The target is a bacterial DUF6429 domain-containing protein, or possibly one domain of it. Its binding site combines hydrophobic side chains on helices, a tryptophan on a strand, and loops that offer hydrogen bonds.

Target sequence: MEIDEDKIDDAVLALLWLTLHNERCAWKGFDWATTDRLHKKGMIGDPVNKSKSLILTDEGLERSQALFRELFTRPPQ

The starting design is a minibinder of 82 residues: SPPKDPTDEDYEIFGERIARVLEAMLYSGDPDKIVLGRIFAIAAIEMASGSDDKIVKKMKKALKKFLKIFDELIAELEAAEN

The predicted pose of the binder on its target:
């Protein structure tokens, strides 16, 4: 069975939107493969640090909000 | 400088937001959203597992209860497909 890593990355990025604090910080703790892919995609800053938070880039902020709306909310009528 | 860590208030807000989303996905009536909800719960549990904070430990327990409910519902949906 093949796992769709892009869908996992999208779900995690939407989760980061829910954990947004201090303008552009998001909670860190998801697996390193996903973290590395999101960094390579330009969604987060360098995740290798001692902080319990990640920095979302401008694109990461916009994309995480859009993904959350797309995946987890009902479309407006 | 490094990103600022969440406060206790931030952790409480994260838990409330995550729980609201998981409830919505659980009761969505949509098998695809239910499966996605399970993935979301797993990711949230993994994030919570990196913390010794008391609020986060309580959140982790609640998330594991959600995960069990998702597993049971998915099993029911798979059985109904047969």
């Amino acid at each position: 069975m093949e796992i769709d890593e892009d869908k996992i990355d999208d779900a995690v990025l939407a989760l980061l939107w829910l954990t947004l604090h201090n303008e552009r910080c998001a909670w860190k703790g998801f697996d390193w493969a996903t973290t590395d892919r999101l960094h390579k995609k330009g969604m987060i800053g360098d995740p290798v640090n001692k902080s319990k938070s990640l920095i979302l880039t401008d694109e990461g902020l916009e994309r995480s909000q859009a993904l959350f709306r797309e995946l987890f909310t009902r479309p407006p009528q | 400088s490094p990103p600022k860590d969440p406060t206790d208030e931030d952790y409480e807000i994260f838990g409330e937001r995550i729980a609201r989303v998981l409830e919505a996905m659980l009761y969505s009536g949509d098998p695809d959203k239910i499966v996605l909800g399970r993935i979301f719960a797993i990711a949230a549990i993994e994030m919570a597992s990196g913390s010794d904070d008391k609020i986060v430990k309580k959140m982790k327990k609640a998330l594991k209860k959600f995960l069990k409910i998702f597993d049971e519902l998915i099993a029911e949906l798979e059985a109904a497909e047969n």

The binder's N-terminal loop lies along target residues 51 to 55. Its first two helices cover target Leu15, Leu18 and Phe72, and all three reach target Trp27. Every structure and every effect on binding described here is computed, not measured. Each variant is compared with the parent sequence, the best design up to that point, and residues belong to the binder unless assigned to the target.

## Positions 6 and 18

What happens when Pro6Asn is combined with Ile18Ala? The variant is strongly disfavored by the calculation and is dropped. In the parent sequence, loop residue Pro6 rests against target His21 and Lys52, and Ile18 in helix 1 meets target Leu15. The variant cannot be placed reliably. Lost loop rigidity or lost hydrophobic bulk could be responsible.

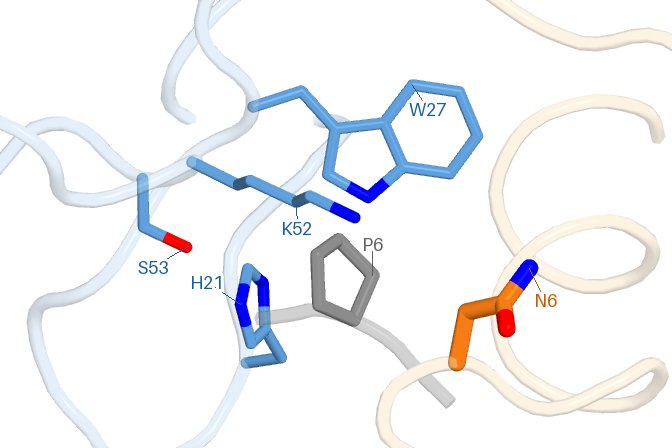
Pro6Asn near target His21 and Lys52, with the old side chain gray, the new one orange and target residues blue. Dashes in these pictures mark polar contacts in a single prediction; the discussion ignores those that don't recur across predictions.

## Position 43

How does Ala43Gln fare in helix 2? It is predicted to bind more tightly and is carried forward. Alanine only grazes target Val12 and Leu15, whereas glutamine settles against Val12. Its longer reach may outweigh the contact lost between Leu36 and target Leu71.

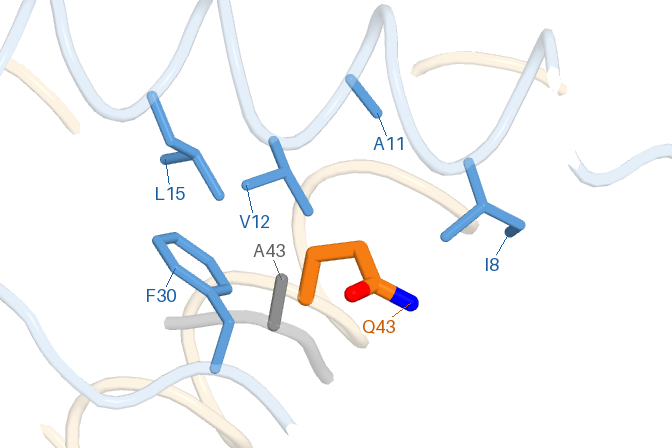
Ala43Gln beside target Val12, Leu15 and Phe30.

## Position 5

Does Asp5Ser matter in the N-terminal loop? Predicted affinity is about the same, so Asp5 stays. Both residues hydrogen-bond to target Ser51 and the backbone of target Lys52, suggesting that a small polar group suffices without a negative charge.

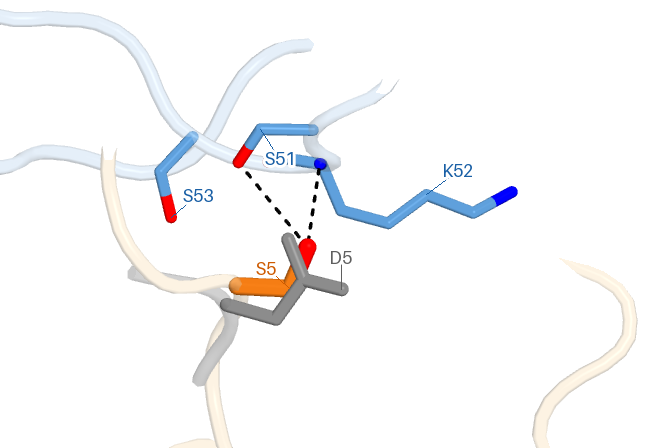
Asp5Ser beside target Ser51, Lys52 and Ser53.

## Positions 3 and 33

What do Pro3His and Lys33Leu do together? The variant scores about level with the parent sequence and is not kept. Histidine retains proline's contacts with target Ser51 and Ile55, but loses those with Ser53 and Leu54 and the backbone hydrogen bond to Ser51. In helix 2, position 33 only skims the target either way.

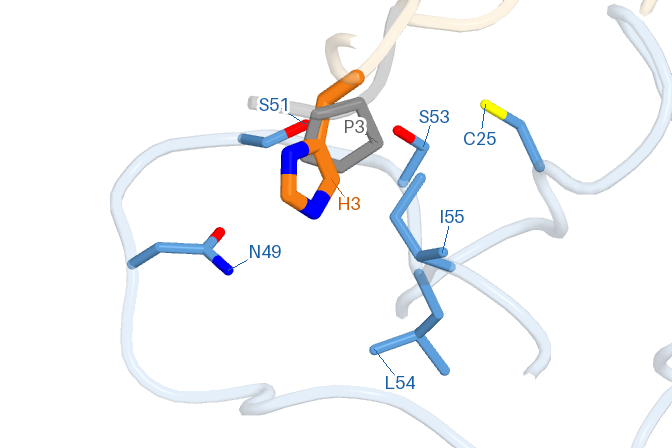
Pro3His near target Ser51, Ser53, Leu54 and Ile55.

## Position 4

What follows from Lys4Arg? The calculation is essentially indifferent, and Lys4 remains. Either loop residue touches target Asn22 and uses its backbone to hydrogen-bond to target His21 and Ser53, which probably explains why the side chain can be exchanged.

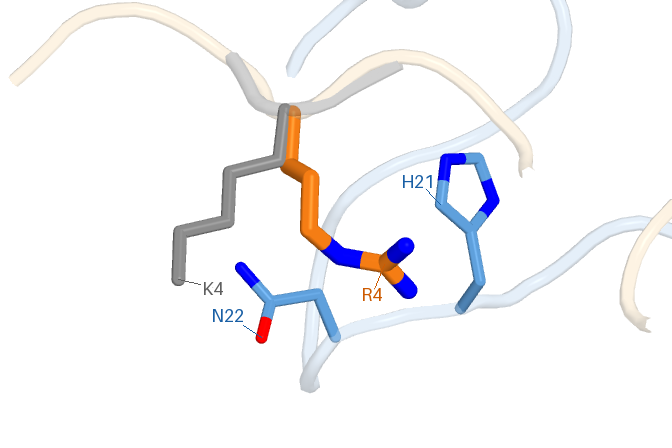
Lys4Arg beside target His21 and Asn22.

## Positions 14 and 48

How does the complex respond to Phe14Ile with Ala48Trp? The pair is predicted to destabilize it severely and is discarded. Phe14 in helix 1 nestles among target Thr19, His21 and Trp27, while Ala48 in helix 2 just brushes that tryptophan. No dependable arrangement emerges for the variant. Removing one ring, crowding in another, or both could be the cause.

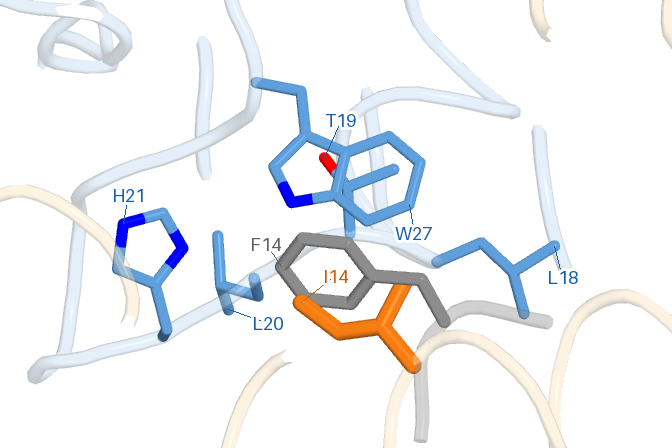
Phe14Ile among target Thr19, His21 and Trp27.

## Position 18

Does Ile18Leu make a difference in helix 1? Predicted binding hardly moves, and Ile18 stays. Leucine keeps the contact with target Leu15 but not target Leu18, while Leu36 regains target Leu71. A similarly sized hydrophobic residue seems acceptable here.

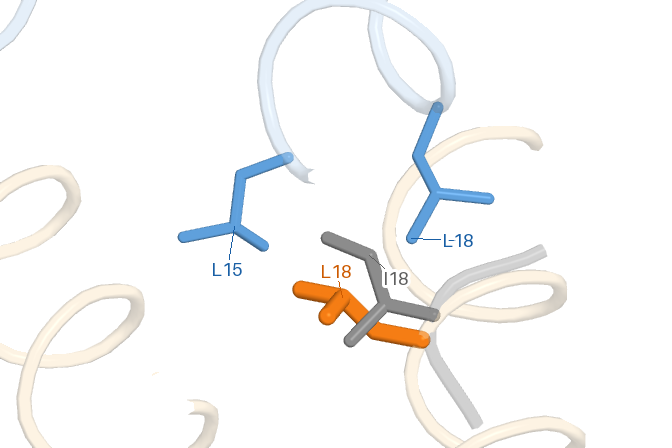
Ile18Leu beside target Leu15 and Leu18.

## Position 10

What is the effect of Asp10Glu? The variant scores much like the parent sequence, which is retained. Both acidic side chains lie against target His21 from helix 1, so the extra methylene apparently adds little.

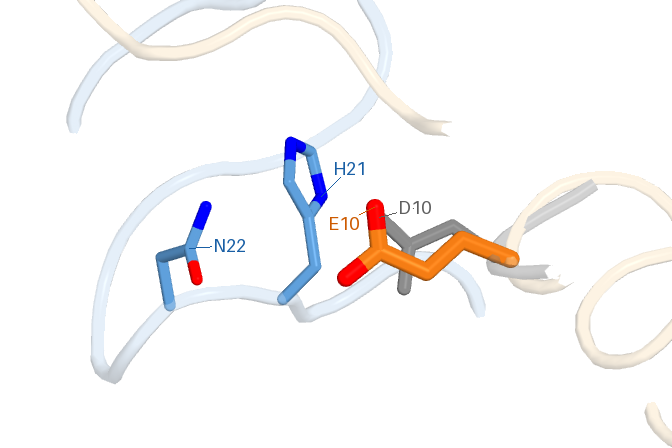
Asp10Glu near target His21 and Asn22.

## Positions 46 and 56

Where do Glu46Asp and Val56Ala lead? Predicted affinity is roughly unchanged, and neither is adopted. In helix 2, Glu46 scarcely reaches target Gly29, whereas aspartate contacts target Gly29 and Phe30 and hydrogen-bonds to the target backbone at Phe30 and Asp31. In helix 3, alanine still meets target Trp27. Added contacts evidently need not improve a prediction.

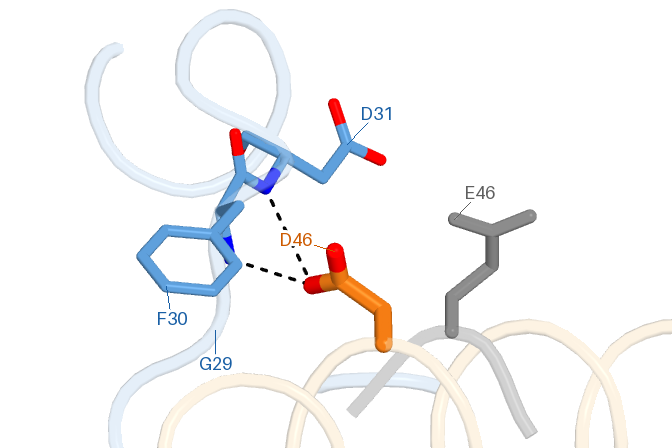
Glu46Asp beside target Gly29, Phe30 and Asp31.

## Positions 33 and 40

What about Lys33Arg with Phe40Ile, both in helix 2? The pair is favored by the calculation, and both join the parent sequence. Where lysine makes only glancing contact, arginine hydrogen-bonds to the target backbone at Glu70, Leu71 and Thr73. Isoleucine trades phenylalanine's contacts with target Ala14, Leu18 and Phe72 for Ala11, keeping Leu15. Either the new bonds or the altered packing could account for the gain.

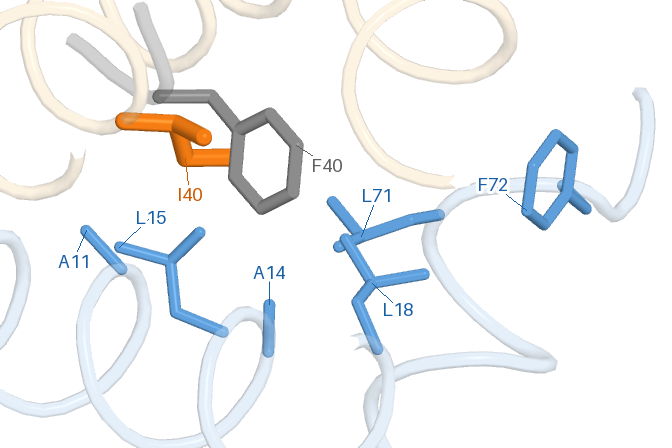
Phe40Ile near target Ala11, Leu15, Leu18 and Phe72.

## Position 5 again

How does Asp5Ile compare with the parent sequence? It scores far below and is rejected. The model finds no trustworthy placement for this binder. Unlike aspartate and serine, isoleucine has no side-chain group that can hydrogen-bond to target Ser51 or Lys52, which is a likely reason.

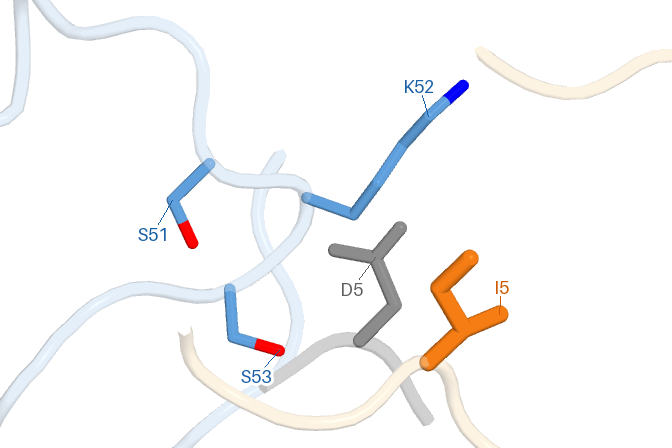
Asp5Ile near target Ser51, Lys52 and Ser53.

## Position 6

What does Pro6Gln do on its own? Predicted affinity decreases sharply, so Pro6 stays. Proline leans on target His21, while the glutamine variant has no reliable bound structure. Both variants lacking this proline fare badly, consistent with its ring holding the loop in shape.

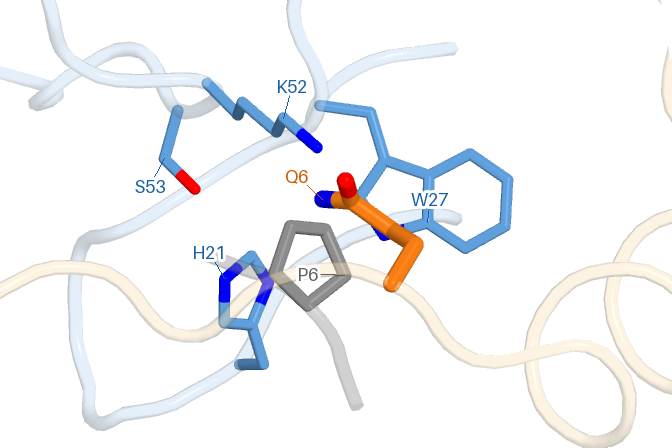
Pro6Gln near target His21, Trp27 and Lys52.

## Position 43 again

What comes of Gln43Pro? The variant is predicted to bind much more weakly and is set aside. Position 43 moves from target Val12 to target Asp31, and Ile18 leaves target Leu15 and Leu18 for Trp27. Proline lacks the backbone hydrogen that a helix uses for bonding, so it may distort helix 2 and shift the binder.

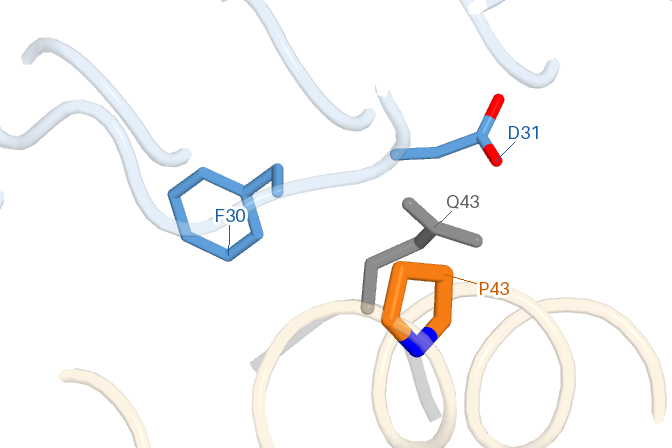
Gln43Pro near target Phe30 and Asp31, with the old binder laid onto the new pose.

## Positions 24 and 33

How do Ala24Lys and Arg33Met fare together? They are disfavored by the calculation and are not kept. In helix 1, alanine has no lasting target contact, and lysine only brushes target Phe72. Methionine gives up arginine's hydrogen bonds to target Glu70, Leu71 and Thr73. That loss is a plausible cause, although the two mutations are not tested separately.

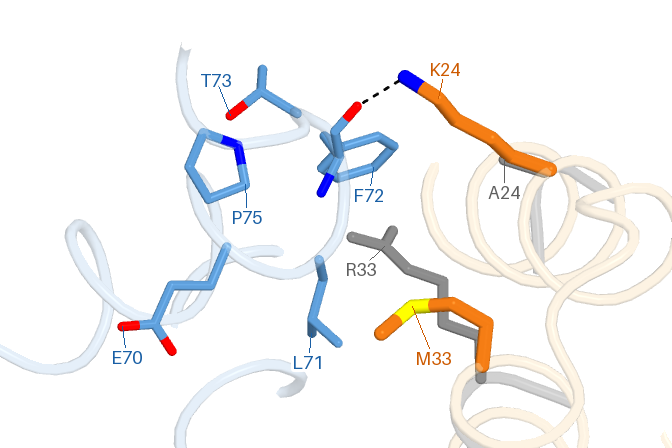
Arg33Met and Ala24Lys near target Glu70, Leu71, Phe72 and Thr73.

## Position 44

What does Ala44His do in helix 2? Predicted affinity increases greatly, and the mutation enters the parent sequence. Alanine sits against target Leu15, while histidine only lightly touches target Trp27 and Phe30, so its own contacts explain little. The benefit may be indirect: neighboring Gln43 now hydrogen-bonds to the backbone of target Gly29 and lies against target Phe30. Val21 also switches from target Phe72 to Phe68.

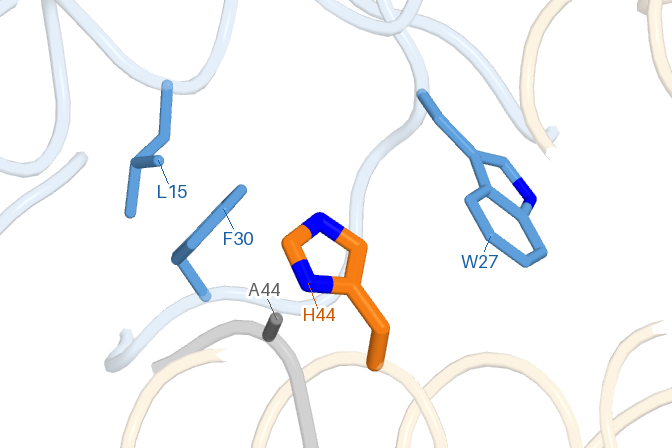
Ala44His among target Leu15, Trp27 and Phe30.

## Positions 14 and 40

What results from Phe14His with Ile40Leu? The variant scores far below the parent sequence and is dropped. Histidine gains hydrogen bonds to the target backbone at Thr19 and Leu20 but loses target Trp27, as does Val56. Leucine exchanges target Phe72 for Ala11. The polar bonds may not repay the lost packing, though either mutation could be responsible.

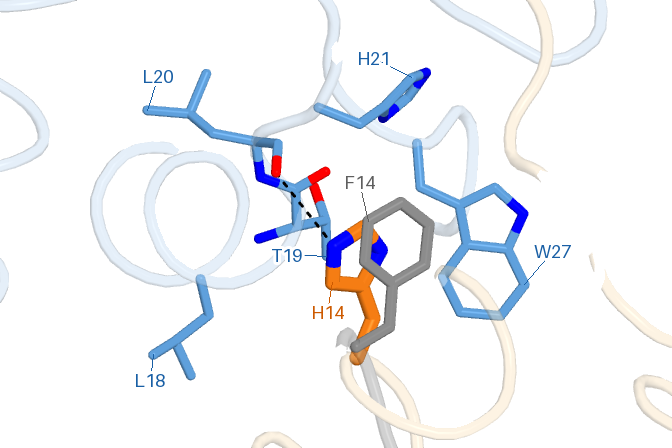
Phe14His near target Thr19, Leu20, His21 and Trp27.

## Positions 10 and 51

How do Asp10Gln and Ser51Asp affect the complex? They are predicted to destabilize it greatly, and neither is retained. Glutamine loosens the contact with target His21. The binder's loop position 51, previously without a steady partner, forms a salt bridge with target Lys52. Meanwhile Ile18 and Val21 both lose target Leu18, which may cost more than the bridge supplies.

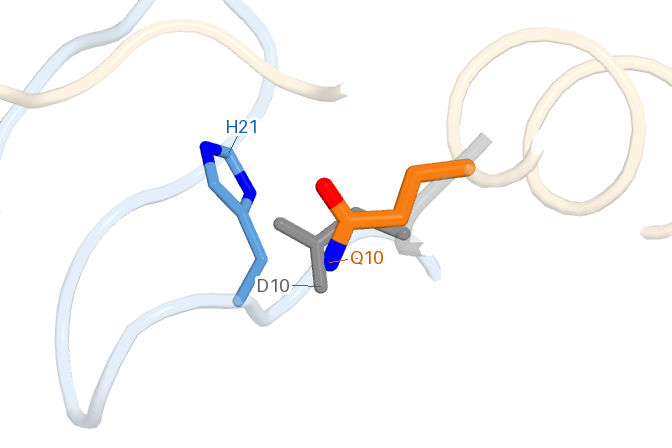
Asp10Gln beside target His21.

## Position 14

What happens with Phe14Val alone? It is predicted to bind far more weakly, so Phe14 remains. Valine still reaches target Thr19 and Trp27 but not His21, and Lys4 loses its backbone hydrogen bonds to target His21 and Ser53. The large nonpolar ring may help seat the N-terminal loop as well as fill its own site.

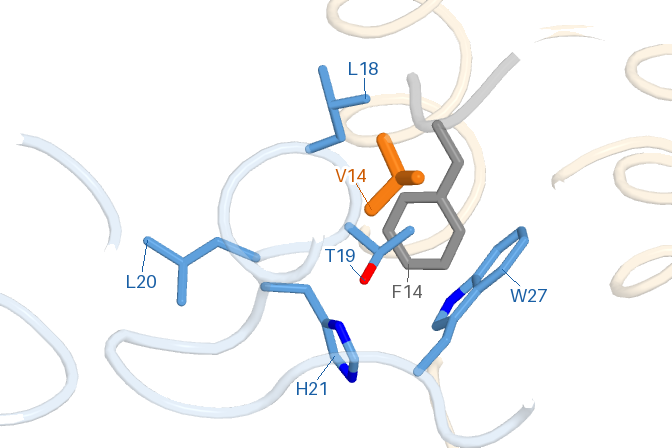
Phe14Val among target Thr19, His21 and Trp27.

## Position 22

Does Leu22Phe matter in helix 1? It is strongly disfavored by the calculation and is discarded. Neither side chain has a persistent target contact, yet Asp10 loses target His21, Arg17 loses its bond to target Leu20, and Ile18 moves from target Leu18 to Trp27. The bulkier ring may disturb the binder's own packing and so alter its fit.

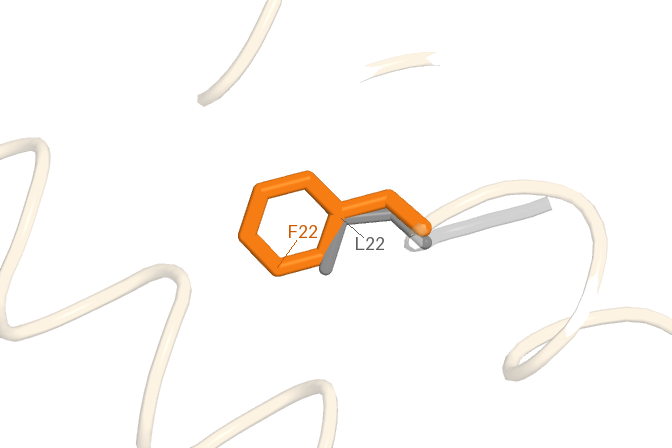
Leu22Phe with the old binder laid onto the new pose and no target residue close enough to draw.

## What the target asks of a binder

The best design overall carries Lys33Arg, Phe40Ile, Ala43Gln and Ala44His, and it scores far above the starting design, with a confidently modelled interface.

Final sequence: SPPKDPTDEDYEIFGERIARVLEAMLYSGDPDRIVLGRIIAIQHIEMASGSDDKIVKKMKKALKKFLKIFDELIAELEAAEN

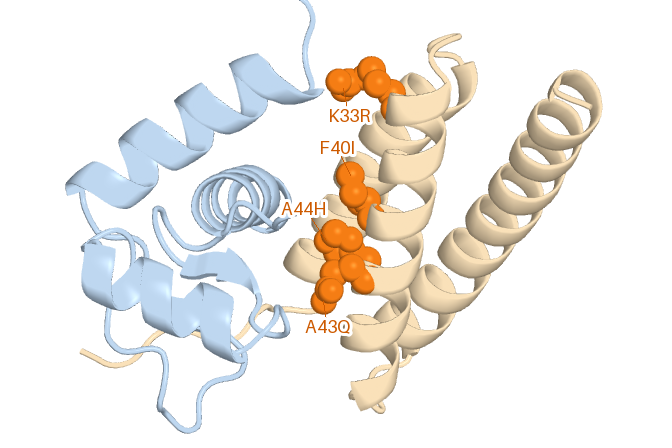
The final complex, with the target pale blue, the binder pale orange and the side chains that differ from the start as orange spheres.

The predictions favor an N-terminal loop with proline at position 6, a small hydrogen-bonding residue at position 5 for target Ser51 and Lys52, and backbone bonds from position 4. In helix 1, they favor phenylalanine at position 14, spanning target Thr19, His21 and Trp27. Hydrophobic residues at 18, 21 and 25 cover target Leu18, Phe68 and Phe72, while Tyr11, Met47, Val56 and Met59 surround target Trp27.

In helix 2, the calculation prefers glutamine at 43 beside histidine at 44, near target Gly29 and Phe30. It also prefers arginine at 33, which reaches the target backbone, paired with isoleucine at 40 against target Leu15. Conservative changes at 4, 10 and 18 make little difference.

The predictions argue against a hydrophobic residue at 5, replacing Pro6 or Phe14, proline within helix 2, and extra bulk at 22. They also give no reason to pursue a new hydrogen bond or salt bridge at the expense of established hydrophobic packing.